Nanobody mutations against a NIPSNAP domain-containing protein from Actinomycetes

Target sequence: MFYEIRRYRTWPGMRDEWVEYMEGTVIPYMTGHGMAVVASLIDAEDPDGYLTMRRFASEAQHERVYAAVYETDRWKNEIYPMVEKLLDLDAVTVTRAAPTPHSPQP

Starting nanobody, numbered sequentially along the chain: QVQLVETGGGLVQPGGSLRLSCTASGFSLRYEPVTWYRQAPGKQRELVAVIKPYGGRTNYTDSVRGRFTISRDNTKNMVYLQMNSLKPEDTAVYYCNVANTNSWGQGTQVTVSS

In silico complex, binder last:
Amino acid sequence: MFYEIRRYRTWPGMRDEWVEYMEGTVIPYMTGHGMAVVASLIDAEDPDGYLTMRRFASEAQHERVYAAVYETDRWKNEIYPMVEKLLDLDAVTVTRAAPTPHSPQP
Amino acid sequence: QVQLVETGGGLVQPGGSLRLSCTASGFSLRYEPVTWYRQAPGKQRELVAVIKPYGGRTNYTDSVRGRFTISRDNTKNMVYLQMNSLKPEDTAVYYCNVANTNSWGQGTQVTVSS
Repeated sequence: MFYEIRRYRTWPGMRDEWVEYMEGTVIPYMTGHGMAVVASLIDAEDPDGYLTMRRFASEAQHERVYAAVYETDRWKNEIYPMVEKLLDLDAVTVTRAAPTPHSPQP
Repeated sequence: QVQLVETGGGLVQPGGSLRLSCTASGFSLRYEPVTWYRQAPGKQRELVAVIKPYGGRTNYTDSVRGRFTISRDNTKNMVYLQMNSLKPEDTAVYYCNVANTNSWGQGTQVTVSS
């Protein structure tokens, strides 16, 4: 089991719109394709900062879920263009993390 | 674990060409931004080129614009840096990085010397 912690920056002034789109469209789409999205958070200090967290059982499951989410016409033609409009994708960071044996896990 | 592997470096004369390749084990390159960096001796690692997924925008640092081309082959899960018209100042270790992770490969040495 491992997590991906993703930090995004929105374009200036777009975080409220991004959160609405992320929570209303992107997260339901991702979870409907089997992705465990376990956090939707705004940065308390950076007004353009947003954090999300994903959980995966294995690398094999991660590969299957990523293909199911990202290789659809809906992702390519509808969702990704909106993401690119709202986020500065050059500022994405991804941290991989493993739970400790006694981690309180979401 | 994500492991990045860079290949394709070597010794080349000024004006020559090289093609660098980037792969990642346990991770797909086709869904994330991929960035090439380089680090010359005694200098900080600097951005060279970036490619976004889904036919997205490419960008280059000014010193390589028009000479280097970043590209992606999704069927092979590979990202490339085609380097043409190489100059001695392009001499560096070249690294790729995926979604700006803190995991780095060994890099590939490019040496441009007459």

All structures here are modelled, and the effects on binding are predicted from those models rather than measured.

Trial 1. Problem: The starting nanobody has no reliable pose, so its contacts are unknown. How does it fare with Y54→V in CDR2 and N100→I in CDR3? Solution: It ranks worse. Both side chains lose their hydrogen-bonding groups, but the pose stays uncertain and offers no explanation.

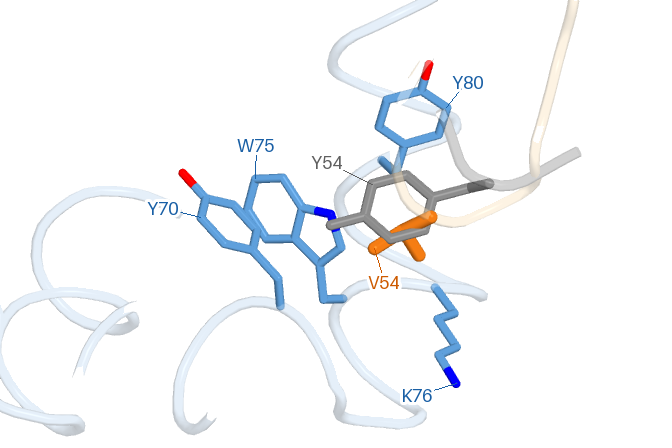
Y54→V with target Y70, W75, K76 and Y80; close-ups show the old side chain gray, the new one orange and target residues blue. These views use one predicted model apiece and draw its polar contacts as dashes; the discussion ignores those that don't recur across predictions.

Trial 2. Problem: What do Y31→H and E32→S do in the starting design's CDR1? Solution: Predicted affinity falls. A ring shrinks and a negative charge disappears, but without a dependable pose the cause is unclear.

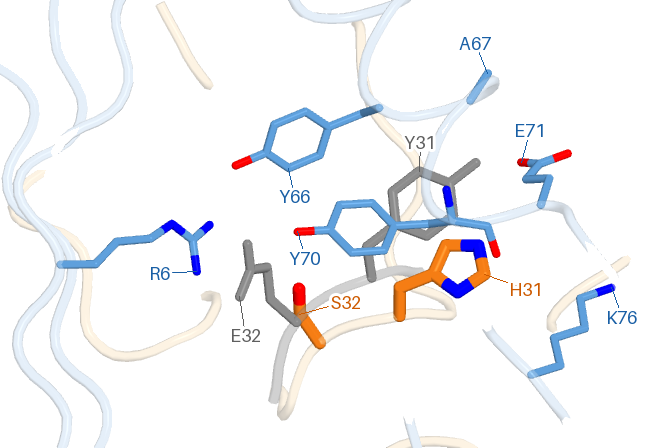
Y31→H and E32→S with target R6, Y66, Y70 and E71.

Trial 3. Problem: How do the CDR1 mutations G26→Y and Y31→E compare with the start? Solution: The pair underperforms in silico. The loop gains a ring at one position and trades a ring for an acid at another, and its placement remains unresolved.

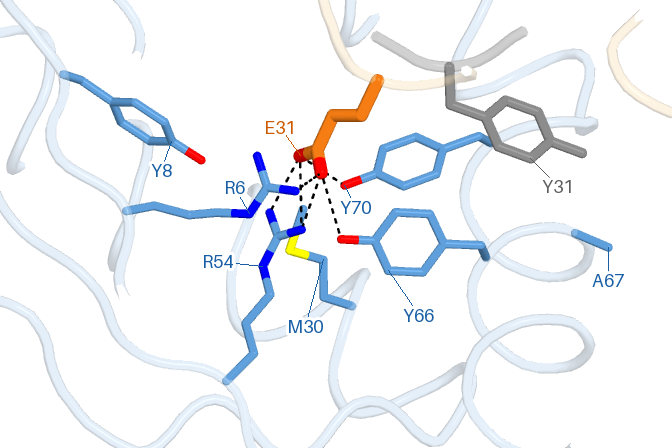
Y31→E with target R6, Y66, A67 and Y70.

Trial 4. Problem: What if the starting design takes on opposite charges, through Y54→D in CDR2 and N100→R in CDR3? Solution: This is predicted to be harmful. Again, no trustworthy contacts are available to explain it.

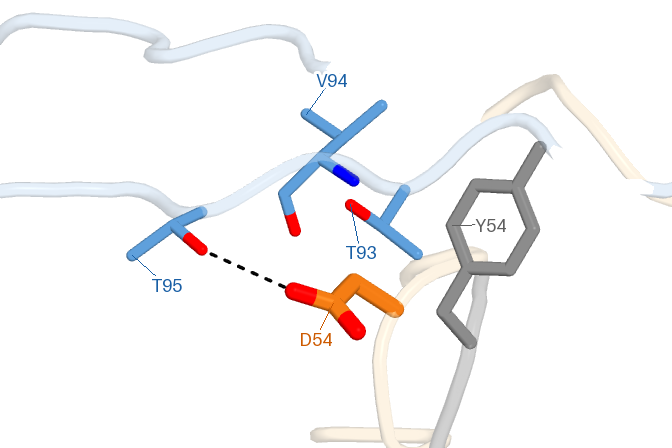
Y54→D with target T93, V94 and T95, the old binder overlaid on the new pose.

Trial 5. Problem: In the starting design, E32→D shortens a CDR1 acid and T101→V replaces a CDR3 hydroxyl with a methyl. What follows? Solution: Predicted affinity rises sharply, and this becomes the current lead. A credible pose emerges, with D32 salt-bridged to target R6 and V101 against target V94. Charge pairing and nonpolar packing could both contribute; this trial cannot separate them.

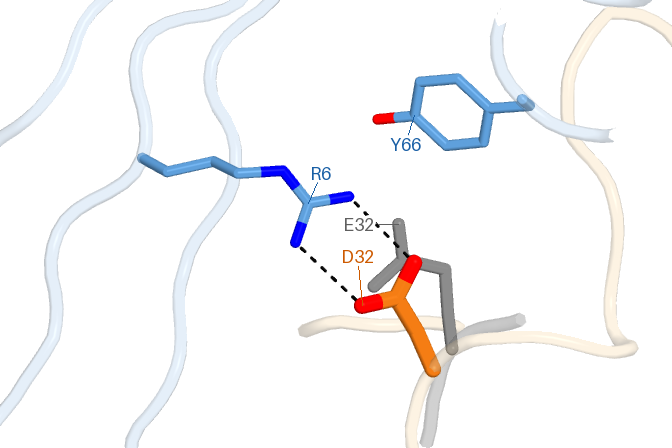
E32→D with target R6 and Y66.

Trial 6. Problem: In the current lead's CDR2, P53 rests against target Y80 and R57 forms a salt bridge with target E84. What is the effect of P53→I with R57→K? Solution: Predicted affinity decreases. I53 and K57 keep the same partners, so the contacts do not explain the drop. Proline's rigidity or arginine's broader charged group may matter.

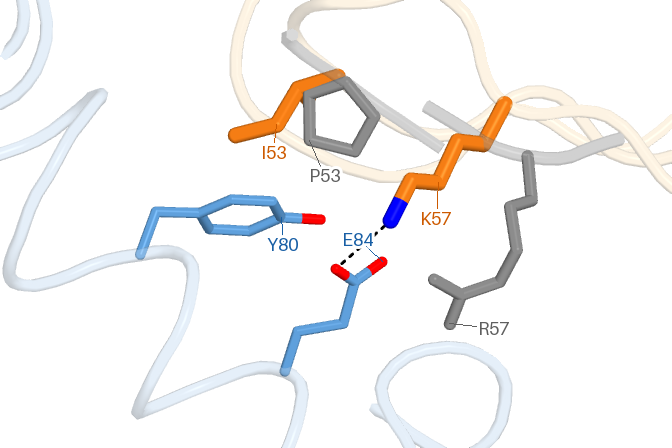
P53→I and R57→K with target Y80 and E84.

Trial 7. Problem: Binder F27 in CDR1 leans on target H62. How does F27→L fare? Solution: It ranks better and becomes the current lead. L27 nestles against target Y66 and V94, although binder V2 loses contact with target R96. A smaller, branched side chain probably fits this nonpolar patch more easily than a flat ring.

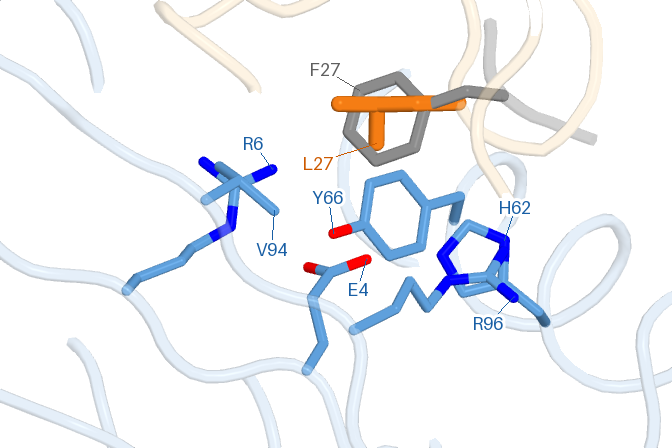
F27→L with target H62, Y66, V94 and R96.

Trial 8. Problem: Binder L27 now touches target Y66 and V94. What does L27→Y do? Solution: Predicted affinity falls steeply. Y27 hydrogen-bonds to target R6, and binder V2 regains target R96, but the leucine's packing is gone. Binder P33 also leaves target V92, and binder K52 loses its salt bridge to target D90. The bulky ring seems to disturb more than its hydroxyl repays.

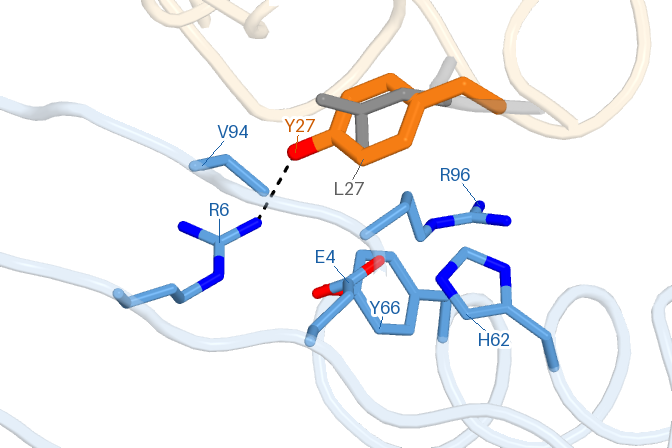
L27→Y with target R6, Y66, V94 and R96.

Trial 9. Problem: Binder G26 in CDR1 hydrogen-bonds through its backbone to target R96. Binder A99 in CDR3 packs against target V94 and shares a backbone hydrogen bond with it. How do G26→L and A99→V fare? Solution: They rank far worse. L26 keeps its bond, while V99 touches target V92 and V94 but loses the backbone pairing. Binder K52 gains a salt bridge to target E84, yet L27's packing and the bridge from D32 to target R6 vanish. Added bulk at either position may pry the loops away.

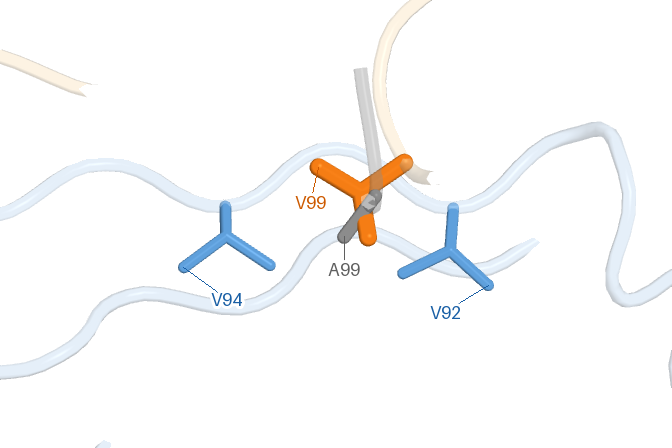
A99→V with target V92 and V94.

Trial 10. Problem: With binder G26 bonded to target R96 and binder P53 against target Y80, what follows from G26→E and P53→F? Solution: The design underperforms badly in silico. It adopts a different pose, where E26 has no stable partner and F53 meets target Y70. Either mutation could be responsible, perhaps by altering a loop shape that glycine or proline supports.

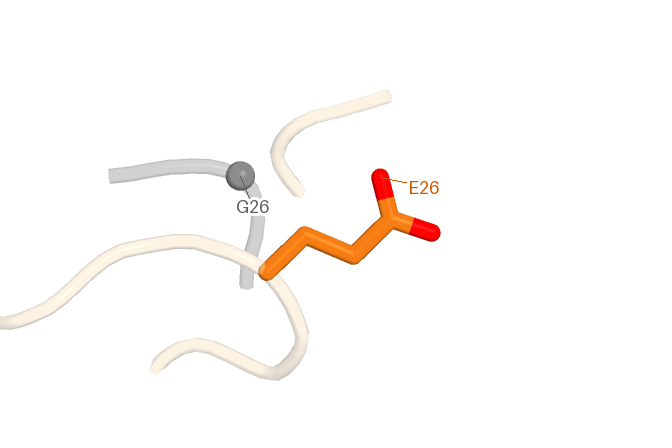
G26→E, with the old binder overlaid on the new pose and no target residue near enough to draw.

Trial 11. Problem: Binder V101 sits against target V94. What does V101→M do? Solution: Predicted affinity decreases. M101 still reaches V94, but binder L27 loses both that residue and target Y66. The longer side chain may crowd a surface shared by CDR1 and CDR3.

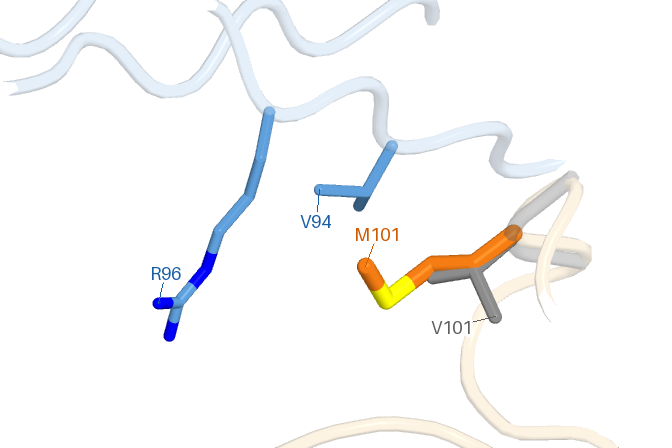
V101→M with target V94 and R96.

Trial 12. Problem: Binder K52 in CDR2 forms a salt bridge with target D90, and binder V101 contacts target V94. How does K52→N with V101→T compare? Solution: The combination ranks worse. N52 only grazes target Y80, L89 and D90, T101 scarcely meets V94, and binder L27 slips off target Y66. Losing the salt bridge without substantial new packing is a plausible cause, though the mutations come together.

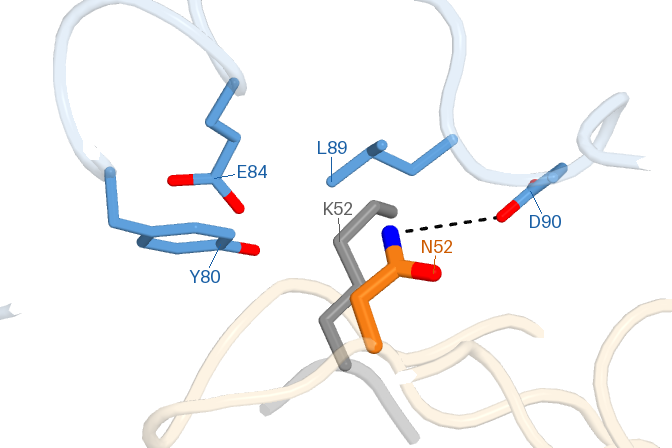
K52→N with target Y80, E84, L89 and D90.

Trial 13. Problem: Binder Y31 in CDR1 lies against target Y66, Y70 and E71 and hydrogen-bonds to E71. What happens with Y31→T? Solution: Predicted affinity drops sharply, and the pose becomes unreliable. Threonine has a hydroxyl but lacks tyrosine's reach and broad ring, suggesting that Y31 anchors the binder on this helical surface.

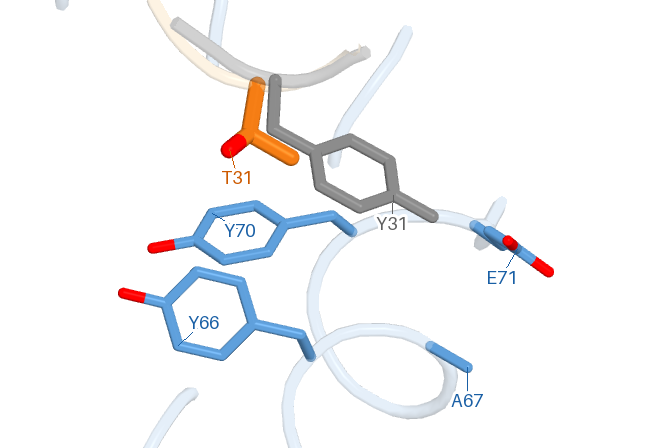
Y31→T with target Y66, A67, Y70 and E71.

Trial 14. Problem: What does V101→T do alone, given binder V101's contact with target V94? Solution: It is predicted to be harmless, with little change, and the current lead stays. T101 just brushes V94, while binder Q1 gains a backbone hydrogen bond to target E59. Either compact, branched residue appears acceptable. This points to K52→N as the liability in trial 12 and hints that E32→D mattered more in trial 5.

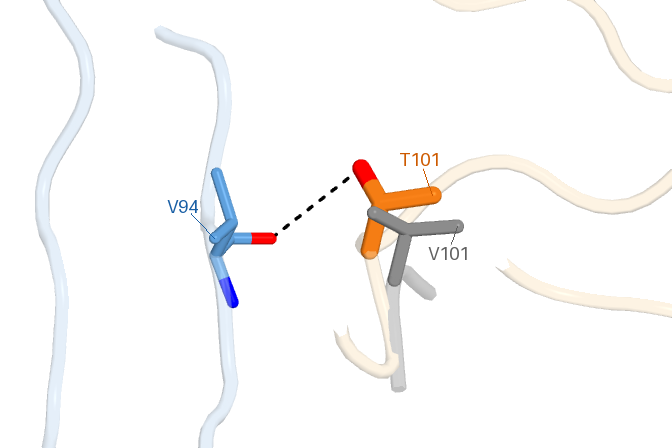
V101→T with target V94.

Trial 15. Problem: In CDR2, binder V50 makes marginal contact with target D90, and P53 rests on target Y80. How do V50→L and P53→R fare? Solution: They are predicted to be very harmful. L50 presses against D90 and R53 keeps Y80, but binder L27 loses target Y66 and binder N100 loses its packing on target T93. Either larger residue might shift the binder enough to loosen the other loops.

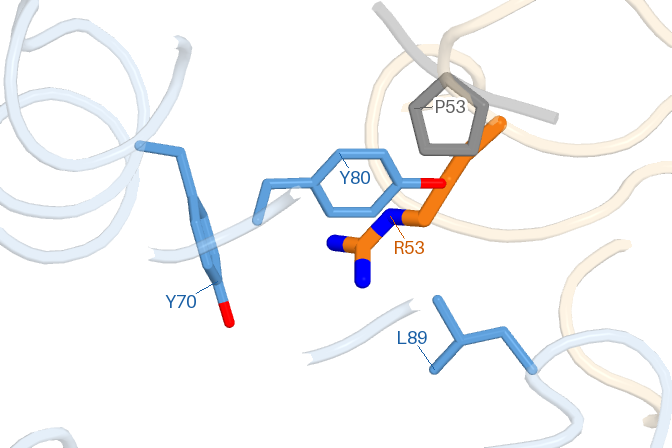
P53→R with target Y70, Y80 and L89.

Trial 16. Problem: Binder L27 packs against target Y66 and V94. What is the result of L27→R? Solution: It ranks far worse. R27 lies near target R6 and R96, where like charges probably repel. Binder K52 gains a salt bridge to target E84, but binder G26, P33 and Y54 lose their respective contacts with target R96, V92 and W75.

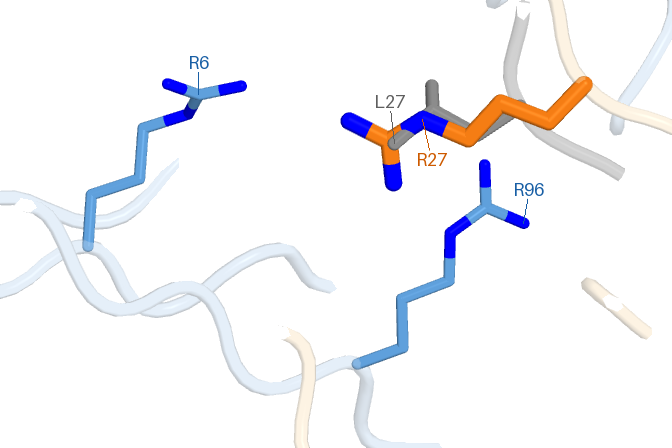
L27→R with target R6 and R96, the old binder overlaid on the new pose.

Trial 17. Problem: Binder K52 is salt-bridged to target D90, and binder N102 in CDR3 skims target V94. What do K52→Y and N102→H do? Solution: Predicted affinity increases, and both are kept. Y52 packs against target L89 and D90 and hydrogen-bonds to D90. H102 settles on target T93, while binder N100's packing there and P33's on target V92 are lost. Unlike asparagine, tyrosine may replace the salt bridge with enough packing and polar contact, but neither mutation can be credited alone.

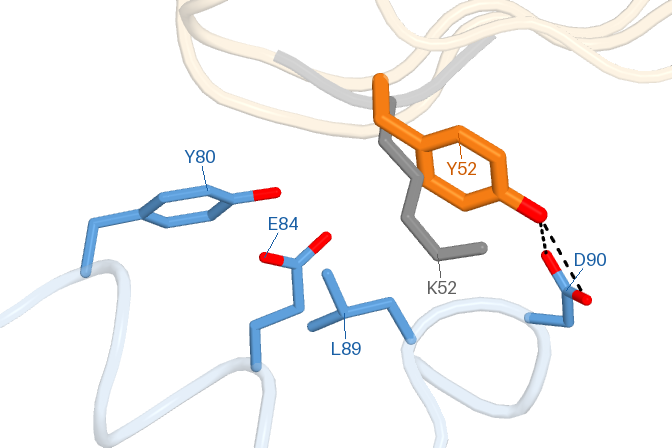
K52→Y with target Y80, E84, L89 and D90.

The best design overall comes from trial 17. It carries F27→L, E32→D, K52→Y, T101→V and N102→H, ranks far better than the start and has a confidently modelled interface.

Final sequence: QVQLVETGGGLVQPGGSLRLSCTASGLSLRYDPVTWYRQAPGKQRELVAVIYPYGGRTNYTDSVRGRFTISRDNTKNMVYLQMNSLKPEDTAVYYCNVANVHSWGQGTQVTVSS

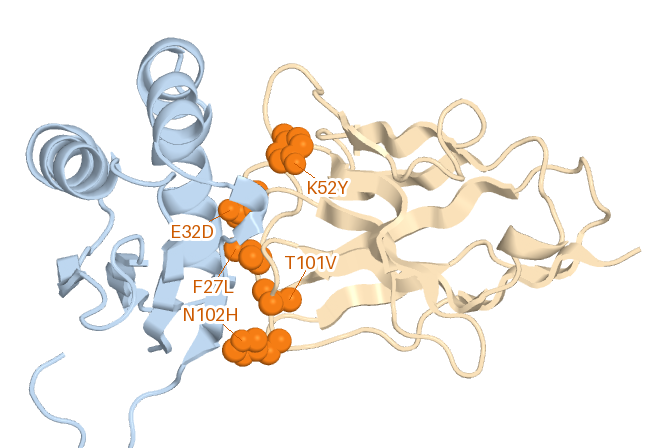
The final complex, with the target pale blue, the binder pale orange and side chains that differ from the start as orange spheres.

In CDR1, the predictions favor leucine at 27 against target Y66 and V94, aspartate at 32 facing target R6, and tyrosine at 31 on target Y66, Y70 and E71. The best model retains G26, whose backbone bonds to target R96, and P33 beside target L89.

In CDR2, they favor a residue at 52 that engages target D90, with tyrosine also covering L89. The retained P53 meets target Y80, Y54 packs against target W75, K76 and Y80 with hydrogen bonds to W75 and the Y70 backbone, and R57 pairs with target E84.

In CDR3, the favored arrangement follows the target's strand: small A99 bonded to the V94 backbone, N100 bonded to the D90 and V92 backbones, valine or threonine at 101, and H102 against T93.

The predictions argue against a ring or positive charge at binder position 27, a small residue at 31 and a long one at 101. Enlarging 26, 50, 53 or 99 also looks risky, though those mutations appear only in pairs. A new contact seldom helps in these models when established ones are lost in several loops.